Side-chain replacements in a minibinder against AtoC

The starting design is a 64-residue minibinder whose two helices, joined by a loop, lie against the two-component system response regulator AtoC from Hyphomicrobiales.

Target sequence, which may be a single domain of the protein: MACILVVDDIPGVRKSIAAGLKRLGHEVLEAGNGREALDLATGRATDLVITDMLMPEMDGVDLIDLLNEAPGKTPRILAMSGGGTFVTSQDALTVARQNADAVLEKPFDTVELCDAVQSLLEKGAT

Starting design: SPKSSRELWRDFRRRYGPREMRLKELYEKGFKEYAKKHGVSNDDVTPDILMELWKLAEEELKAQ

Co-folded model of the target and the binder:
């Protein structure tokens, strides 16, 4: 139904998210870092990027900036974080909301992930 | 004008980034130990298991 790119430097997290989205009928691409994610997203049309925000080297803010600067259709962005990042830092939440279409704090369950993804894909149609 | 969004994020990352990286290390360690103990591969992690391992890593981090 849609092409979704999942970006997380923790393989178990990335693979679990990707498997869940594939079961829903989406085409899913996986990246373990921001550079790899950028290459994949610019190499083919991507409807949604789900990215961890705190990654080494190229973090989620870097990645989102570059995706927004790329020519063509800009994918919708779902930003992820853990460790209470968004709950404990208003600055971090403000930056995430300025750069992403939605935020989702770990830990989250499959229902929360699927609801966020569905909502963003529905809004992206307009 | 005040700090840009990139400067704010860089400041936040400097303050909290090491904690997040340590959390990720604890998660990977716990996942490998869980997989070995229960005879499952990395590819067989269920969402429920993933959520529990993350919570355990957070608890271990707070204890340090």
């Amino acid at each position: 139904m849609a092409c979704i790119l999942v970006v997380d430097d923790i393989p178990g997290v990335r693979k679990s998210i990707a498997a869940g989205l594939k079961r829903l009928g989406h085409e899913v691409l996986e990246a373990g870092n921001g550079r790899e994610a950028l290459d994949l997203a610019t190499g083919r049309a991507t409807d949604l990027v789900i990215t961890d925000m705190l990654m080494p080297e190229m973090d989620g803010v870097d990645l989102i900036d570059l995706l927004n600067e790329a020519p063509g259709k800009t994918p919708r962005i779902l930003a992820m974080s853990g460790g209470g990042t968004f709950v404990t830092s208003q600055d971090a939440l403000t930056v995430a909301r300025q750069n992403a279409d939605a935020v989702l704090e770990k830990p989250f369950d499959t229902v929360e992930l699927c609801d966020a993804v569905q909502s963003l894909l529905e809004k992206g149609a307009t | 004008s005040p700090k840009s969004s990139r400067e704010l994020w860089r400041d936040f990352r400097r303050r909290y980034g090491p904690r997040e990286m340590r959390l990720k290390e604890l998660y990977e360690k716990g996942f490998k130990e869980y997989a070995k103990k229960h005879g499952v591969s990395n590819d067989d992690v269920t969402p429920d298991i993933l959520m529990e391992l993350w919570k355990l890593a957070e608890e271990e981090l707070k204890a340090q």

Nothing here is measured in a laboratory: the structures are computed, and each effect is judged from the predicted interface.

On the binder's first helix, Leu8, Trp9 and Phe12 cover a largely nonpolar target patch that includes Leu54, Val61, Ala92 and Val95. Arg6, Arg13 and Lys24 of the same helix pair with target aspartates, and binder Tyr27 rests on target Ile10 and Val13. On the second helix, Leu50 meets target Val13 and Ser16, while the binder's Met51, Trp54 and Lys55 gather around target Pro107.

Candidate 1 has methionine in place of Lys24 on the binder's first helix. The lysine forms salt bridges with target Asp9 and Asp52, lies against Ile10 and hydrogen-bonds to the Leu54 backbone. With the starting design as reference, predicted affinity decreases, and the lysine stays. No reliable pose emerges, so the new contacts are unknown. Methionine has similar reach but no charge, and the likely cost is leaving the target's aspartates without a partner.

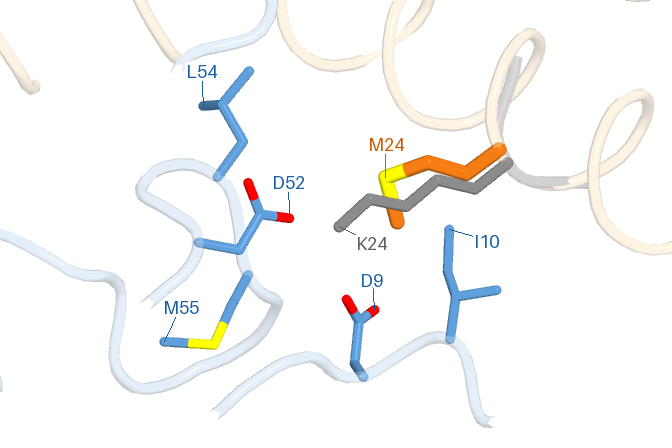
Methionine in place of binder Lys24, with the old side chain gray, the new one orange, and target Asp9, Ile10, Asp52, Leu54 and Met55 blue. Each close-up shows one of several predicted models, with close polar atoms joined by dashes; some don't hold up in repeat predictions, and the text doesn't count them.

Candidate 2 puts proline in place of Asn42, a binder loop residue with no consistent hold on the target. Where this replacement is made, modelled affinity climbs, giving a new best design so far. The proline rests on target Gly12 and Lys15, and its backbone hydrogen-bonds to Ser16. Binder Asp43 now reaches target Ala19 and Arg23, and binder Met21 meets target Leu54. Binder Glu20 no longer sits near the like-charged target Asp52, although contacts with target Gly83 and Thr85 are lost. Proline restricts the backbone, so it may hold the loop in a shape that fits the target helix.

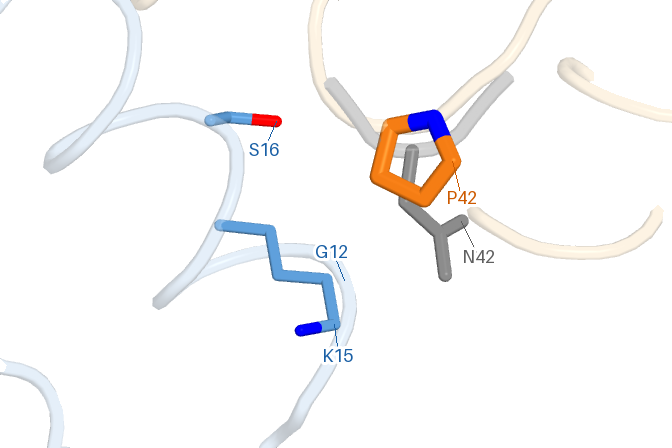
Proline in place of binder Asn42 beside target Gly12, Lys15 and Ser16, with the old binder laid onto the new pose.

Candidate 3 has glutamate in place of Asp43, the binder loop residue that touches target Ala19 and makes a backbone hydrogen bond to Arg23. So edited, the binder is expected to bind more strongly, and the replacement is carried forward. Glutamate keeps the negative charge and adds one methylene group. Its contacts are the same as before, so they do not explain the gain.

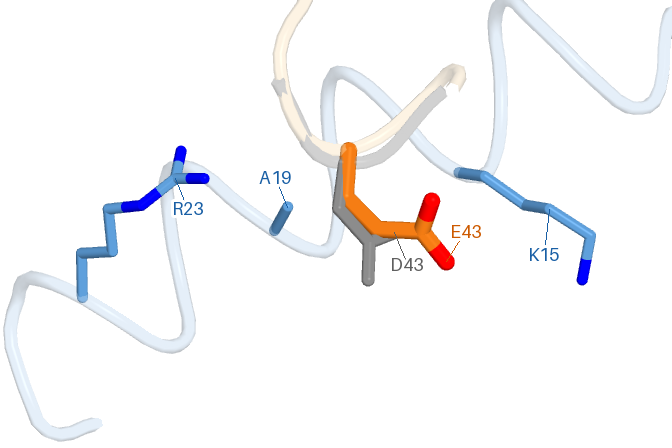
Glutamate in place of binder Asp43, near target Lys15, Ala19 and Arg23.

Candidate 4 puts tyrosine in place of Val45, a binder loop residue that only grazes target Ser16. According to the structural model, this greatly decreases binding, and valine stays. The tyrosine merely brushes target Ser16 and Arg23, while binder Glu28 loses target Ile10 and binder Trp54 loses target Gly82. These distant losses suggest that the bulky ring disturbs how the binder sits.

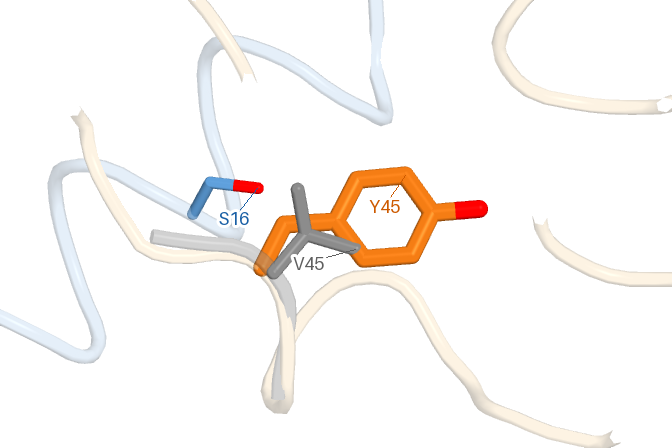
Tyrosine in place of binder Val45, near target Ser16.

Candidate 5 has lysine in place of Arg6, which forms salt bridges from the binder's first helix to target Asp62 and Asp65. Predicted affinity is maintained relative to the best design so far, which keeps its arginine. Lysine pairs only with target Asp65, so the bridge to Asp62 appears to add little.

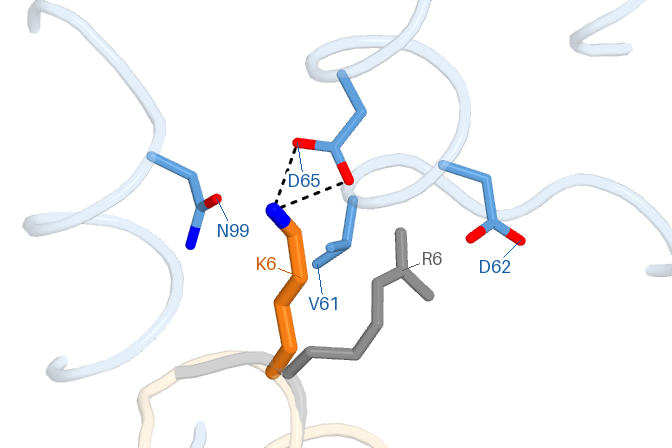
Lysine in place of binder Arg6, with target Val61, Asp62, Asp65 and Asn99.

Candidate 6 puts leucine in place of Phe31, whose ring extends from the binder's first helix onto target Gly12 and Val13. With this replacement, computed affinity falls sharply, and phenylalanine is retained. Leucine finds no lasting contact, and the loop loosens too: binder Pro42 loses target Lys15 and Ser16, and binder Glu43 loses target Ala19. Glycine leaves a flat stretch of helix exposed, which a broad ring probably covers better than a shorter, branched side chain.

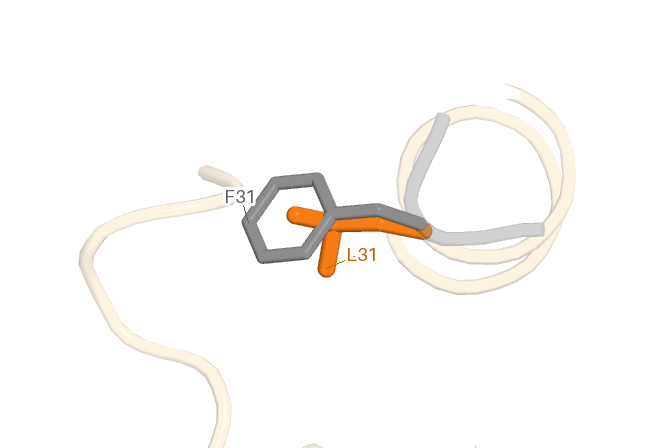
Leucine in place of binder Phe31, with the old binder laid onto the new pose and no target residue close enough to draw.

Candidate 7 has asparagine in place of Lys24, the binder residue that links target Asp9, Asp52 and the Leu54 backbone while touching Ile10. The edited binder is predicted to bind far less strongly, so lysine stays. Asparagine keeps only the contact with target Ile10, and binder Trp54 parts from target Gly82. Since neither nonpolar methionine nor polar asparagine can stand in, this acidic site seems to need a positive charge on a long side chain.

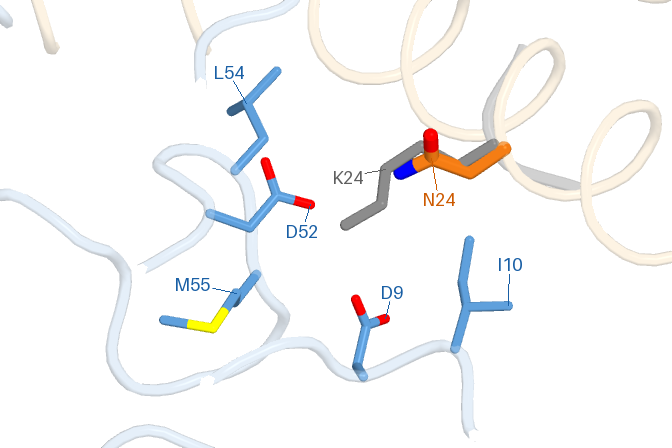
Asparagine in place of binder Lys24, with target Asp9, Ile10, Asp52, Leu54 and Met55.

Candidate 8 puts glutamate in place of Arg19, a residue of the binder's first helix that now just brushes target Phe86. In the model, this leaves binding essentially unaffected, and it is not adopted. The glutamate skims target Gly84, Thr85 and Phe86. Reversing the charge probably matters little because these neighbours are uncharged and only lightly touched.

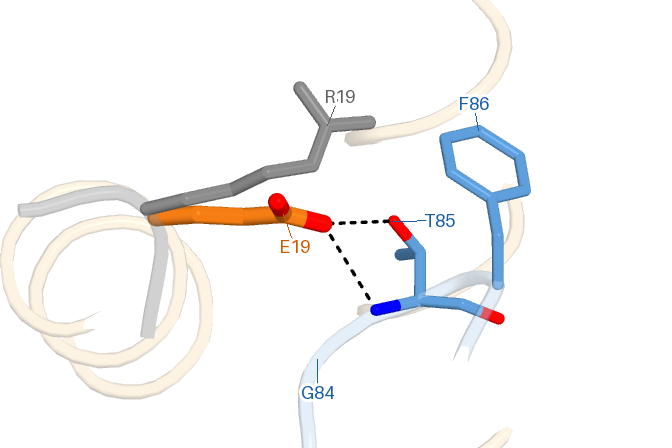
Glutamate in place of binder Arg19, near target Gly84, Thr85 and Phe86.

Candidate 9 has alanine in place of Met51, which sits on the binder's second helix against target Pro107, Phe108 and Asp109. Predicted affinity increases, and this becomes the best design so far. Alanine only lightly touches target Pro107 and Phe108. Binder Lys62 gains target Phe86, while binder Ser5 loses its hydrogen bond to target Gln98 and binder Trp54 leaves target Gly82. A small side chain may let the helix settle more easily against the target loop, though the contacts alone do not establish this.

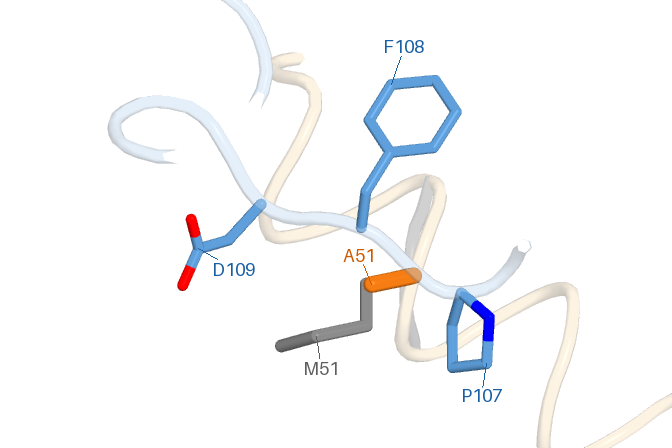
Alanine in place of binder Met51, beside target Pro107, Phe108 and Asp109.

Candidate 10 puts leucine in place of Glu58, which hydrogen-bonds from the binder's second helix to target Thr85. Where this replacement is made, modelled affinity is preserved, and glutamate remains. Leucine leans on the same threonine. The binder's contacts with target Gln98 and Gly82 return, while binder Lys62 loses target Phe86. The exchange of polar for nonpolar contact appears roughly even.

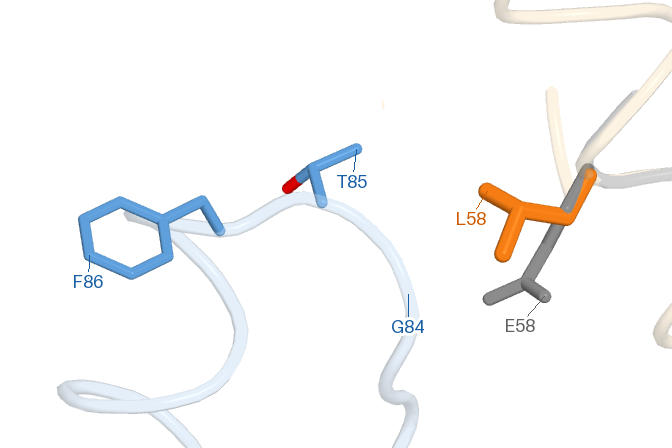
Leucine in place of binder Glu58, near target Gly84, Thr85 and Phe86.

Candidate 11 has threonine in place of Pro47, which rests on target Asp109 and Thr110 at the start of the binder's second helix. This binder is expected to bind about as strongly, so proline is kept. Threonine holds those contacts and adds target Phe108. Binder Ser5 regains target Gln98, and binder Lys62 loses target Phe86. Either compact, uncharged residue seems to fit here.

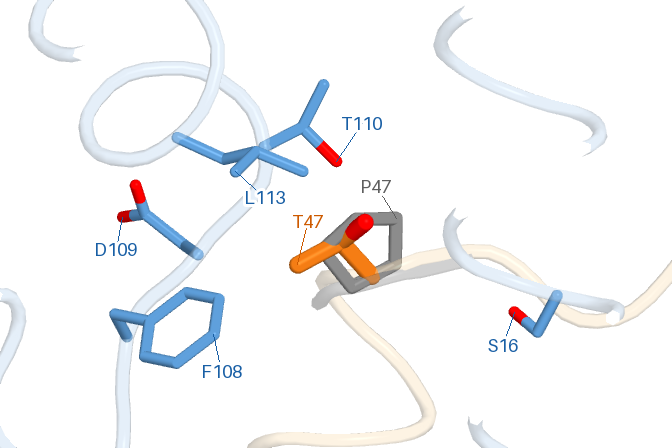
Threonine in place of binder Pro47, with target Ser16, Phe108, Asp109, Thr110 and Leu113.

Candidate 12 puts aspartate in place of Tyr16, a residue of the binder's first helix with no persistent target contact. According to the structural model, this increases binding, and it is carried forward. The aspartate itself only grazes target Ser89, but neighbouring binder Arg15 gains a hydrogen bond to that serine and a salt bridge with target Asp91. The benefit may be indirect, with the new negative charge helping to orient the arginine.

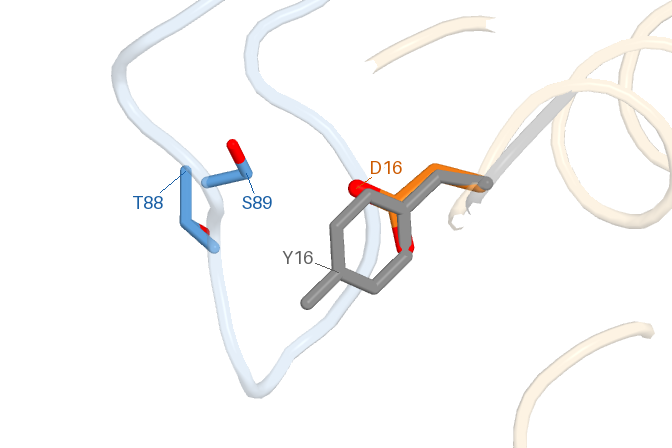
Aspartate in place of binder Tyr16, near target Thr88 and Ser89.

Candidate 13 has asparagine in place of Asp16, the binder residue that now skims target Ser89. Against the best design so far, predicted affinity decreases, and aspartate stays. Asparagine makes no stable contact, and binder Arg15 loses its hydrogen bond to target Ser89. Asparagine is nearly the same shape as aspartate, which points to charge as the advantage over both it and tyrosine.

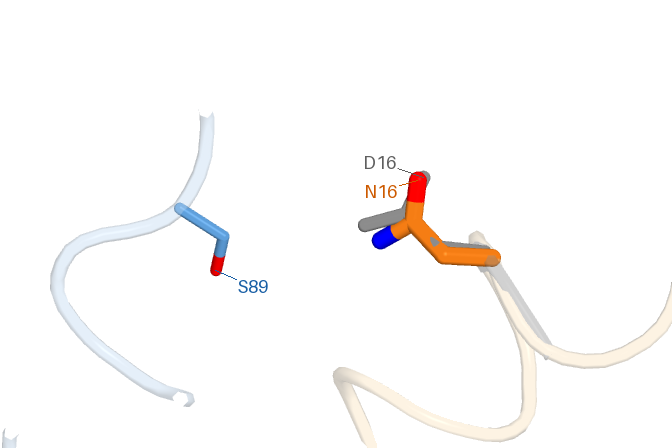
Asparagine in place of binder Asp16, near target Ser89.

Candidate 14 puts lysine in place of Pro47, the binder residue lying on target Asp109 and Thr110. With this replacement, computed affinity drops, and proline remains. Lysine still touches target Asp109, adds a backbone hydrogen bond to it and forms a salt bridge with Glu112, but leaves Thr110. Elsewhere, contacts form with target Gln98 and Thr88, while binder Arg15, Tyr27 and Pro42 lose target Ser89, Ile10 and Gly12, respectively. Unlike threonine, the long side chain may shift the binder enough to outweigh a new salt bridge.

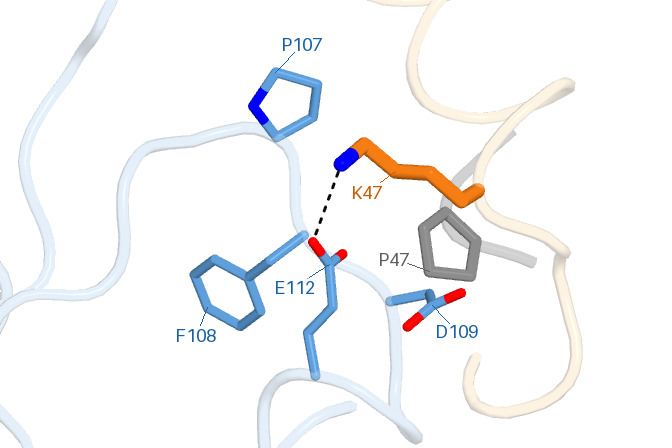
Lysine in place of binder Pro47 beside target Pro107, Phe108, Asp109 and Glu112, with the old binder laid onto the new pose.

Candidate 15 has glutamate in place of Asp11, which lies on the binder's first helix without a regular target partner. The edited binder is predicted to bind about as strongly, and aspartate is kept. Glutamate finds no partner either, which probably explains the tolerance. Elsewhere, binder Ser5 and Phe12 gain target Gln98 and Asp91, respectively, and binder Lys62 loses target Phe86.

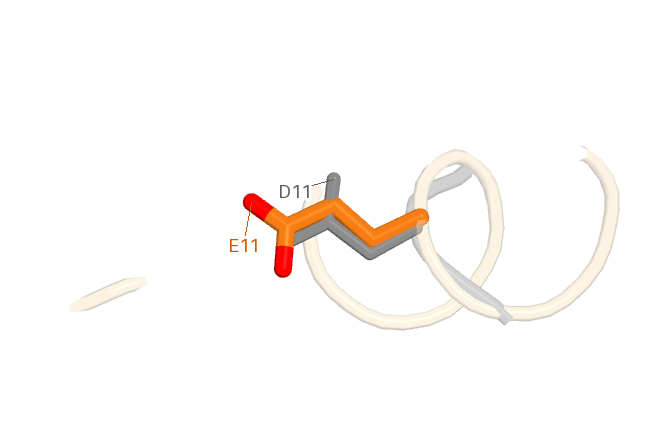
Glutamate in place of binder Asp11, with no target residue close enough to draw.

Candidate 16 puts phenylalanine in place of Lys62, which touches target Phe86 from the end of the binder's second helix. In the model, this leaves binding much as it is, and lysine stays. The new ring meets the same target residue. That contact comes and goes among similarly ranked candidates, so it probably contributes little.

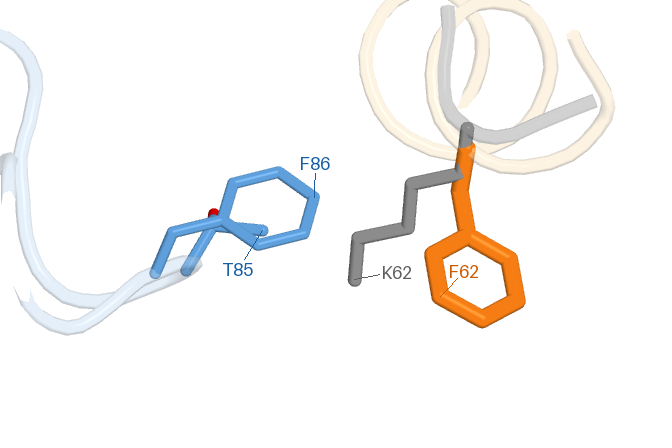
Phenylalanine in place of binder Lys62, near target Thr85 and Phe86.

The best design overall is candidate 12, with aspartate in place of Tyr16, proline in place of Asn42, glutamate in place of Asp43 and alanine in place of Met51. It ranks far above the starting design in predicted binding, and its interface is modelled with confidence.

Final design: SPKSSRELWRDFRRRDGPREMRLKELYEKGFKEYAKKHGVSPEDVTPDILAELWKLAEEELKAQ

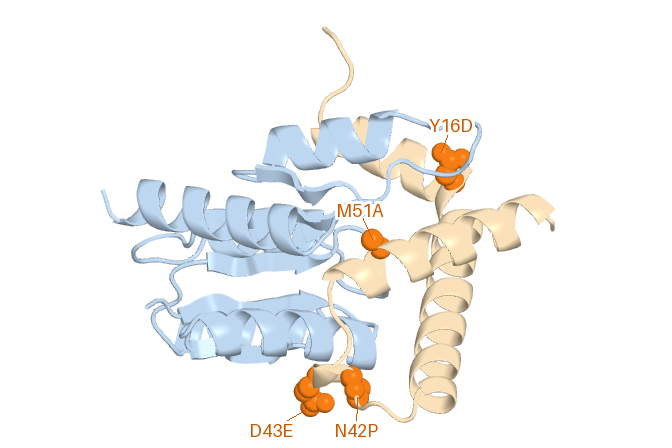
The whole final complex, with the target pale blue, the binder pale orange and the side chains that differ from the start as orange spheres.

For this target, the predictions favor a long, positive side chain at binder position 24, where lysine meets target Asp9 and Asp52, and an aromatic ring at position 31 over target Gly12 and Val13. In the binder's loop they favor proline at 42, glutamate at 43 and valine over tyrosine at 45. On its helices they prefer aspartate at 16 beside Arg15, compact proline or threonine at 47, and alanine over methionine at 51. Binder Trp9, Tyr27, Leu50 and Trp54 supply much of the modelled nonpolar packing, though no candidate tests them, while positions 6, 11, 19, 58 and 62 tolerate the replacements tried without gain. The predictions argue against removing the charge at binder position 16 or 24, trading the ring at 31 for leucine, or placing a bulky ring at 45 or a long, charged side chain at 47.